The target was a spore coat protein from Clostridia.

Target sequence: MANNQQTFNPNATFNWDTEAGAPQIDTKNLGIIQDQMHHEALAYKKCCMFTEWFTEQPLKDLSNRAAQHHKQHFDALMNYLNSHQ

Starting nanobody, numbered sequentially along the chain: QVQLVESGGGLVQAGGSLRLSCAASGFISNIIASGWYRQAPGKQRELVAAIFDDGETFYADFVEGRFTISRGNAKNTVYLQMNSLSVEDTAVYYCATADKISEDRYKTYWGQGTQVTVSS

All structures were predicted, and effects on binding were computed from their interfaces rather than measured.

## Variant 1: T108L

The substitution T108L, in the binder's CDR3, lowered predicted affinity. Leucine replaced a small hydroxyl-bearing side chain with a larger hydrocarbon, but neither design could be placed reliably on the target, so no contact explained the loss. The starting nanobody remained the template, the best design so far.

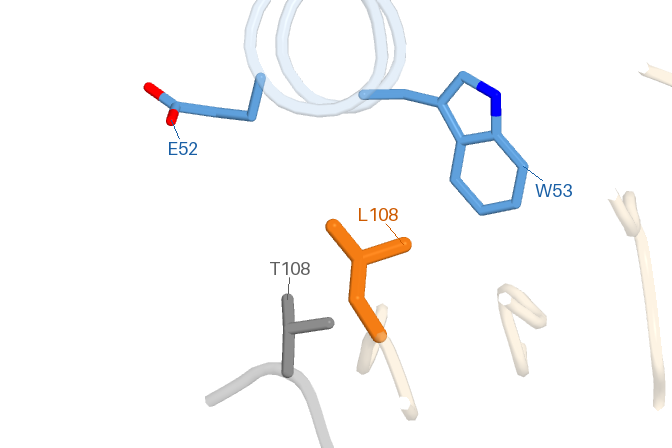
T108L near target E52 and W53, with the old side chain gray, the new one orange and target residues blue. These views use one predicted model apiece and draw its polar contacts as dashes; the text counts only contacts that most of the models share.

## Variant 2: D54Y

In CDR2, D54Y exchanged a short acid for an aromatic ring, and predicted binding was reduced. The binding mode was still uncertain, leaving the cause open.

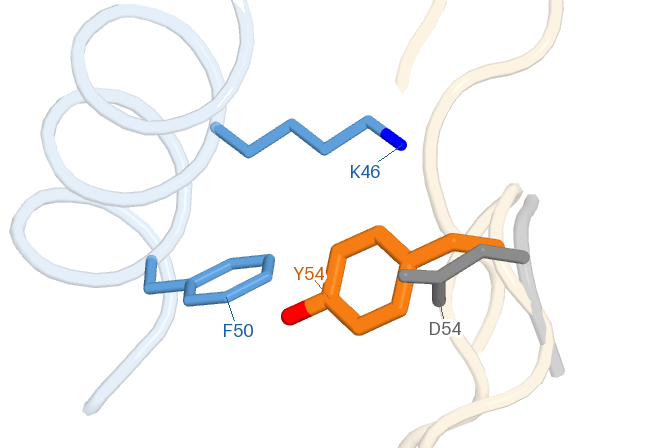
D54Y beside target K46 and F50, with the old binder superimposed on the new pose.

## Variant 3: A98M

Computed binding went down with A98M in CDR3. Methionine offered a longer, flexible nonpolar side chain, but without a dependable model of either complex its effect could not be traced.

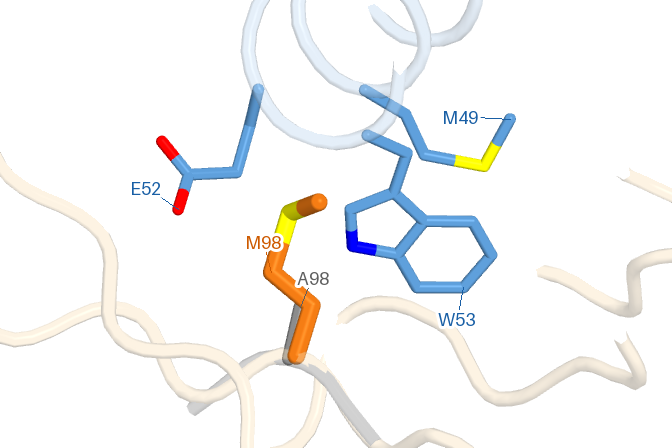
A98M with target M49, E52 and W53, the old binder overlaid on the new pose.

## Variant 4: T108R

T108R put a long, positively charged side chain into CDR3, and predicted affinity was lower. Like leucine, arginine left the binder's placement unresolved, and the template stayed as it was.

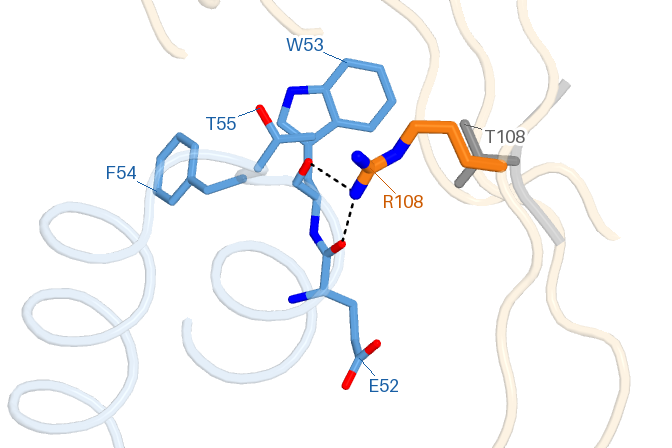
T108R near target E52 through T55, with both binders shown in the new pose.

## Variant 5: Y106F

With Y106F in CDR3, predicted binding was greatly improved. The binder now adopted a credible pose, in which its F106 lay against target C48 and M49. The substitution removed only a hydroxyl, suggesting that this nonpolar, sulfur-containing patch of helix suited a ring but poorly accommodated a polar tip. The variant became the template.

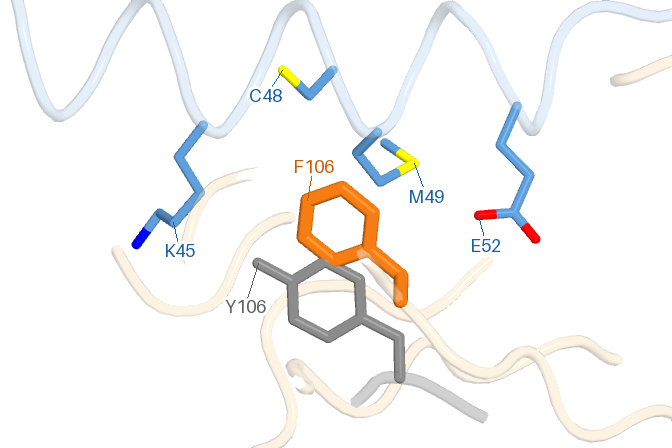
Y106F among target K45, C48, M49 and E52.

## Variant 6: F52L

The modelled interface deteriorated sharply with F52L in CDR2. The template's phenylalanine had covered target K46, M49 and F50, whereas the leucine variant had no well-defined placement. Leucine is also hydrophobic, so the breadth and flat shape of the ring probably mattered here.

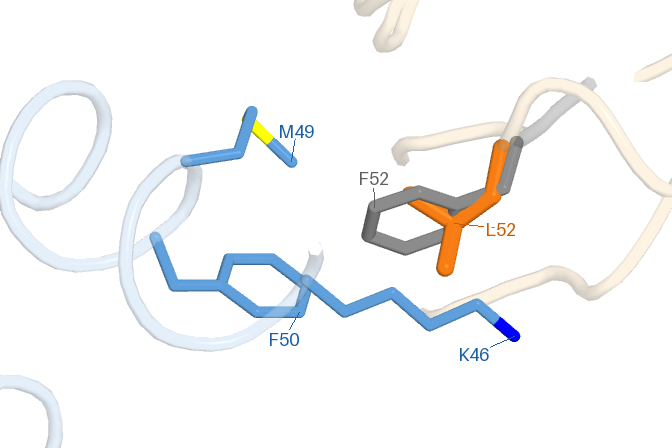
F52L with target K46, M49 and F50, the variant overlaid on the earlier pose.

## Variant 7: E103F

E103F, in CDR3, gave higher predicted affinity. Glutamate had only grazed target Y44, while phenylalanine nestled among target loop residues F8 and P10 and helical residues A41, Y44 and K45. A ring plausibly filled this largely nonpolar site without the cost of stripping water from a charge. In addition, binder L47 gained contact with target W53, and binder D104 formed a hydrogen bond to target Y44. The substitution joined Y106F in the template.

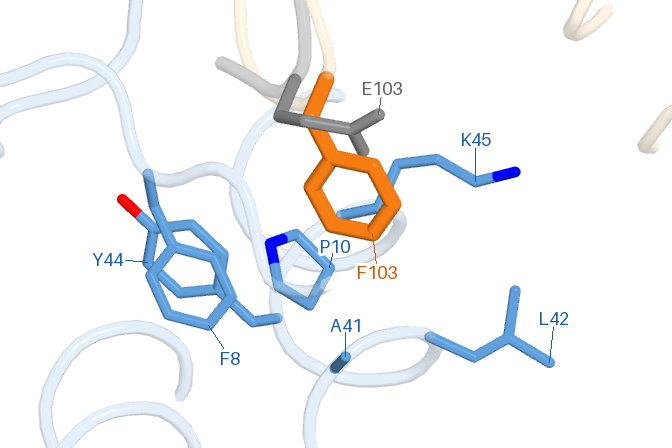
E103F among target F8, P10, A41, Y44 and K45, the old binder superimposed on the new pose.

## Variant 8: F106I

Computed binding went down steeply when CDR3 carried F106I. In the template, the ring spanned target K45, C48 and M49; isoleucine reached only C48. Binder I32 picked up target K45 and M49, but binder F103 lost target F8, P10 and A41. The ring at 106 therefore seemed both to cover its own patch and to help position the loop.

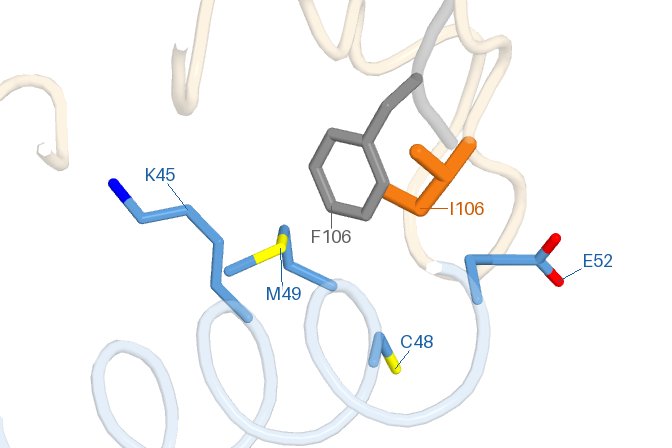
F106I beside target K45, C48, M49 and E52.

## Variant 9: A33F

A33F in CDR1 left predicted affinity much lower. The alanine methyl had rested on target W53, and with phenylalanine the complex could no longer be modelled reliably. There was probably too little room for a ring at so close an approach.

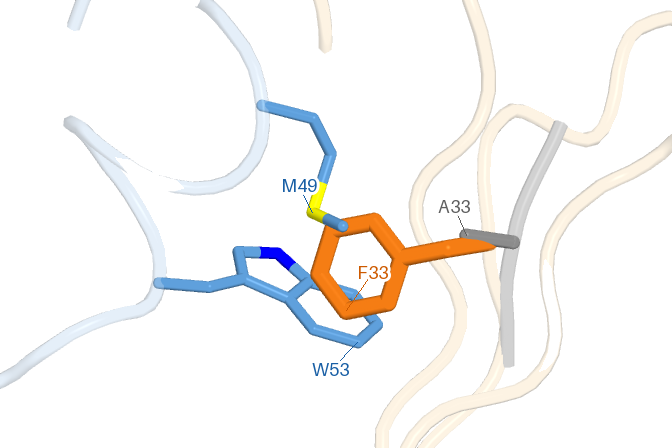
A33F near target M49 and W53, with the variant placed in the earlier pose.

## Variant 10: D99E

Lengthening a CDR3 acid by one methylene, D99E, reduced predicted binding. Neither side chain engaged the target consistently, yet binder F103 lost contact with target A41, and the hydrogen bond from binder D104 to target Y44 disappeared. The effect appeared indirect, perhaps transmitted through the shape of the loop.

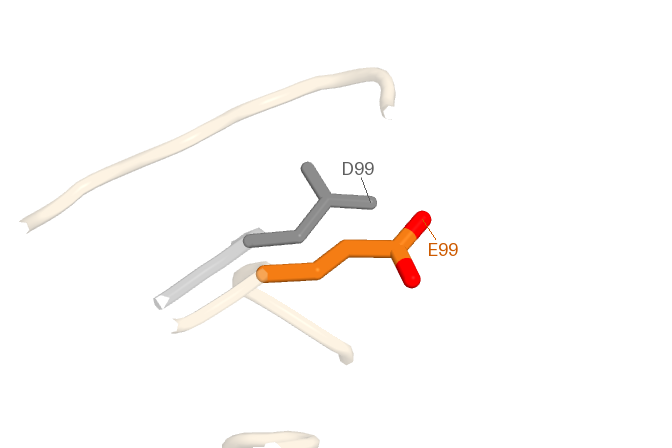
D99E, with no target residue near enough to be drawn.

## Variant 11: F58Y/K100E

The pair F58Y/K100E, in CDR2 and CDR3 respectively, improved the modelled interface. Tyrosine kept the contacts that phenylalanine had made with target F50 and F54. Binder K100 had lacked a lasting partner, whereas E100 formed a salt bridge with target K45, against which binder I32 also settled. Reversing the charge near a target lysine was a plausible source of the gain, but neither substitution was tested alone. Both were carried into the template.

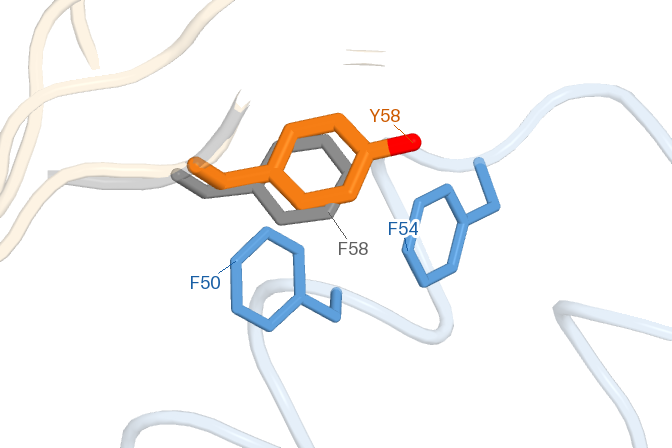
The F58Y substitution beside target F50 and F54.

## Variant 12: F106L

Predicted affinity was far lower with F106L in CDR3. Of target K45, C48 and M49, leucine retained only M49. Binder F103 shifted from target F8 to N9 and N11, and binder E100 gained a hydrogen bond to that same N11. Meanwhile, binder I32 lost target K45, and binder Q44 lost its hydrogen bond to the backbone of target T55. As with isoleucine, a smaller aliphatic side chain apparently could not hold the surrounding contacts in place.

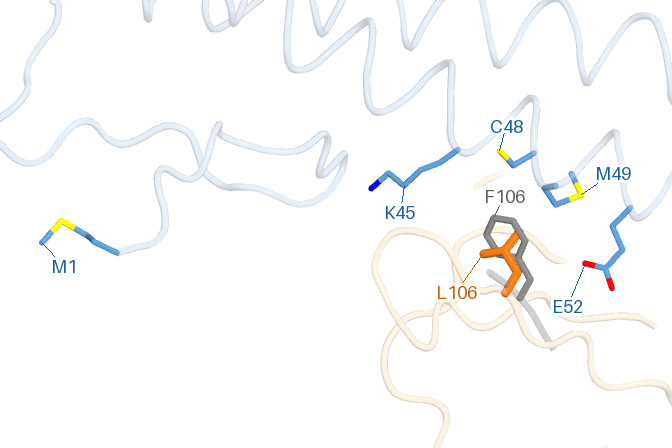
F106L with target K45, C48, M49 and E52.

## Variant 13: E56D

E56D in CDR2 left predicted binding essentially unchanged. Both acids formed a salt bridge with target K46, whose flexible side chain could presumably accommodate the difference in reach. The template kept glutamate.

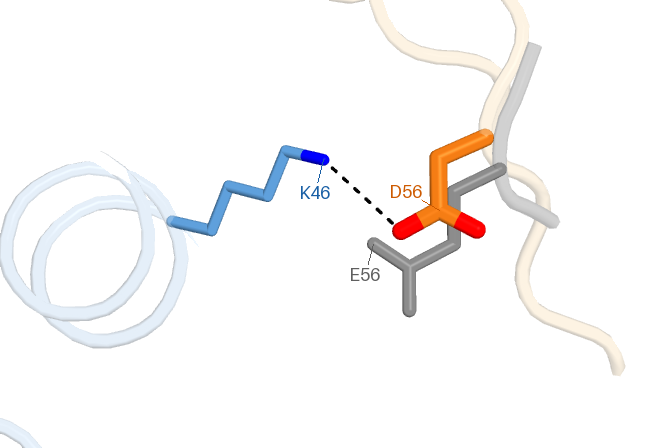
E56D next to target K46.

## Variant 14: T108N

After the CDR3 substitution T108N, the modelled interface deteriorated markedly. Threonine had both lain against target W53 and hydrogen-bonded to it. The variant took up a different pose, in which asparagine merely brushed target K45. Polarity alone seemed insufficient to replace threonine's compact pairing of hydroxyl and methyl.

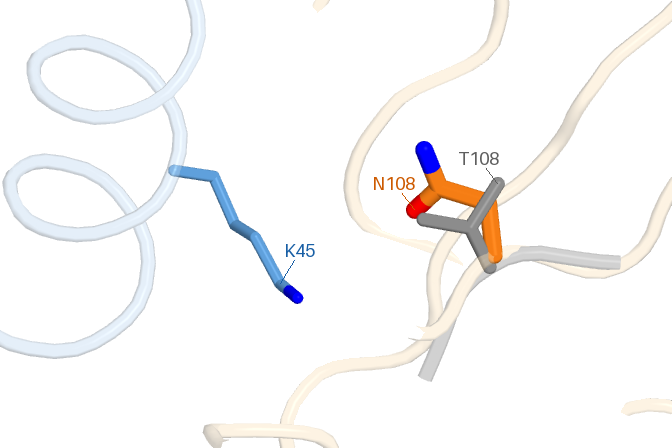
T108N near target K45, with the old binder overlaid on the new pose.

## Variant 15: A33G

With A33G in CDR1, computed binding went down. Alanine contacted target M49 in this template, while glycine made only glancing contact with target W53. A new contact between binder A98 and target M49 did not compensate. Taken with A33F, this suggested a space about the size of a methyl group, although glycine's flexibility may also have contributed.

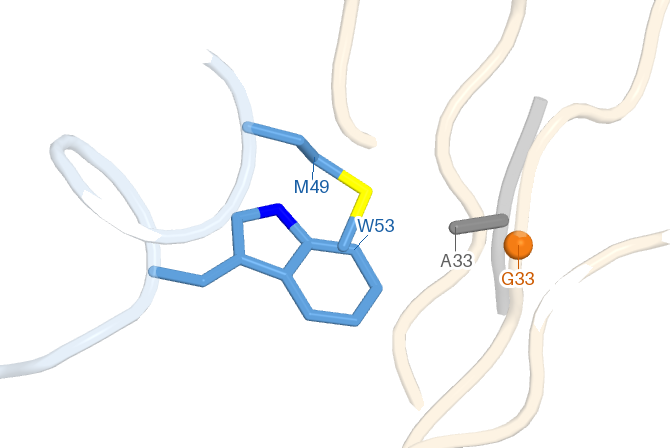
A33G beside target M49 and W53.

## Variant 16: F52Y

Predicted affinity was about the same with F52Y in CDR2. Tyrosine covered target K46, M49 and F50 as phenylalanine had, supporting the inference that this site preferred an aromatic ring. Other contacts were reshuffled: the backbone of binder L47 replaced binder Q44 and R45 in hydrogen bonding to target T55, binder A50 took over target F50 from L47, and binder A98 reached target M49. The template retained F52.

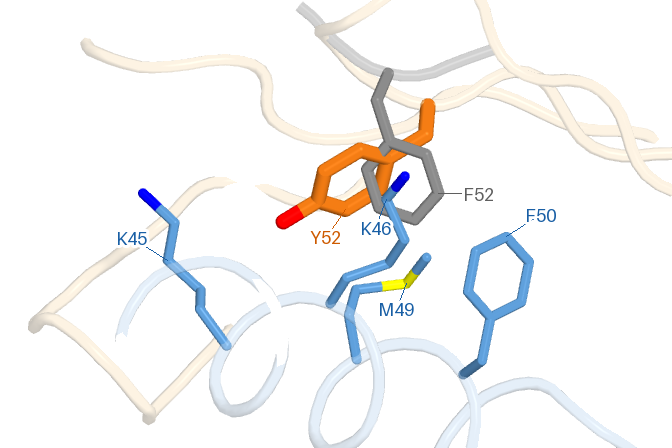
F52Y among target K45, K46, M49 and F50.

## Variant 17: T108W

T108W in CDR3 greatly reduced predicted binding. Where threonine had made a hydrogen bond and close contact with target W53, tryptophan yielded no trustworthy pose. Its bulky indole probably did not fit the space beside the target's own tryptophan.

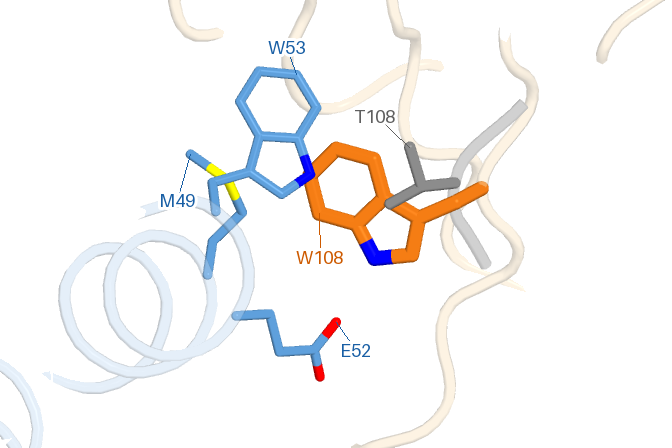
T108W with target M49, E52 and W53, the variant superimposed on the earlier pose.

## Variant 18: F103S/T108L

When CDR3 received F103S/T108L, computed binding went down sharply. The pair removed the ring that had lain between the target's F8/P10 loop and its helix, along with the threonine that had hydrogen-bonded to target W53, and the binder's placement became uncertain. Earlier variants gave reason to suspect both substitutions, but their shares could not be separated.

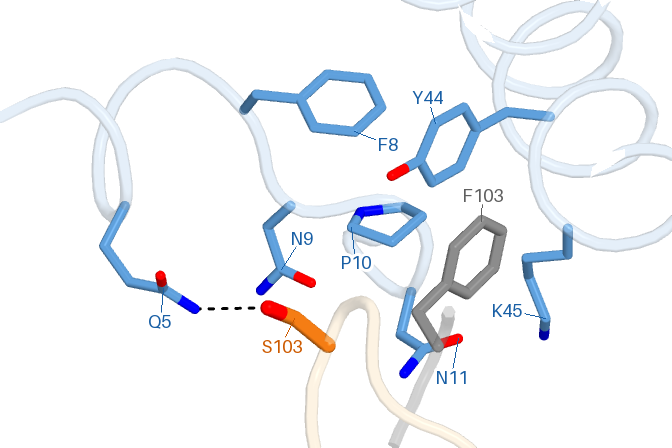
The F103S substitution near target F8, P10, Y44 and K45.

## The resulting design

The best design overall was variant 11, which carried F58Y/K100E/E103F/Y106F. Its predicted affinity was far higher than that of the starting nanobody, and its interface was modelled with moderate confidence.

Final sequence: QVQLVESGGGLVQAGGSLRLSCAASGFISNIIASGWYRQAPGKQRELVAAIFDDGETYYADFVEGRFTISRGNAKNTVYLQMNSLSVEDTAVYYCATADEISFDRFKTYWGQGTQVTVSS

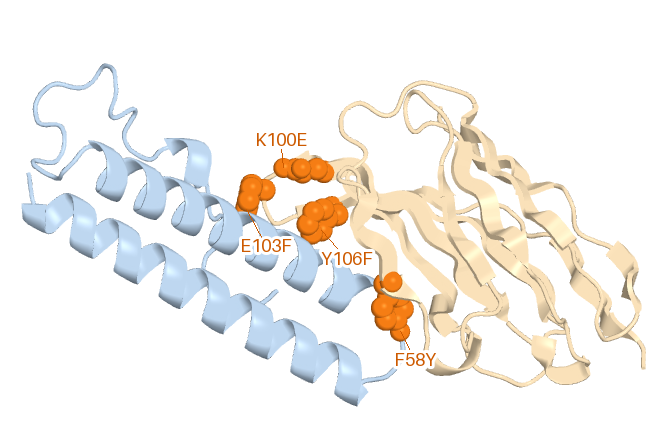
The final complex, with the target pale blue, the binder pale orange and the side chains of F58Y/K100E/E103F/Y106F as orange spheres.

## What the predictions favored

The predictions favored aromatic rings along the target's helical face. Binder position 106, over target K45, C48 and M49, was especially selective: phenylalanine did far better than tyrosine, isoleucine or leucine. Phenylalanine at binder 103 bridged the target's helix and its F8/P10 loop. Binder position 52 accepted phenylalanine or tyrosine but not leucine, and either ring at 58 contacted target F50 and F54.

Around target M49 and W53, small side chains were preferred. Alanine suited binder position 33 better than glycine or phenylalanine, and threonine at 108 outperformed every replacement tried. Binder A50, A96 and A98 also lined target W53, as did framework residues Y37 and L47, while framework Q44 and R45 hydrogen-bonded to target T55. Of these supporting positions, only 98 was varied, and alanine fared better than methionine.

Acids complemented the target's lysines, with binder D54 and E56 facing K46 and binder E100 facing K45. Either acid served at 56, and the evidence for E100 came only in combination with Y58. The models argued against removing the rings at binder 52, 103 or 106, adding bulk near target W53, and lengthening binder D99, which appeared to support the interface without steadily touching the target.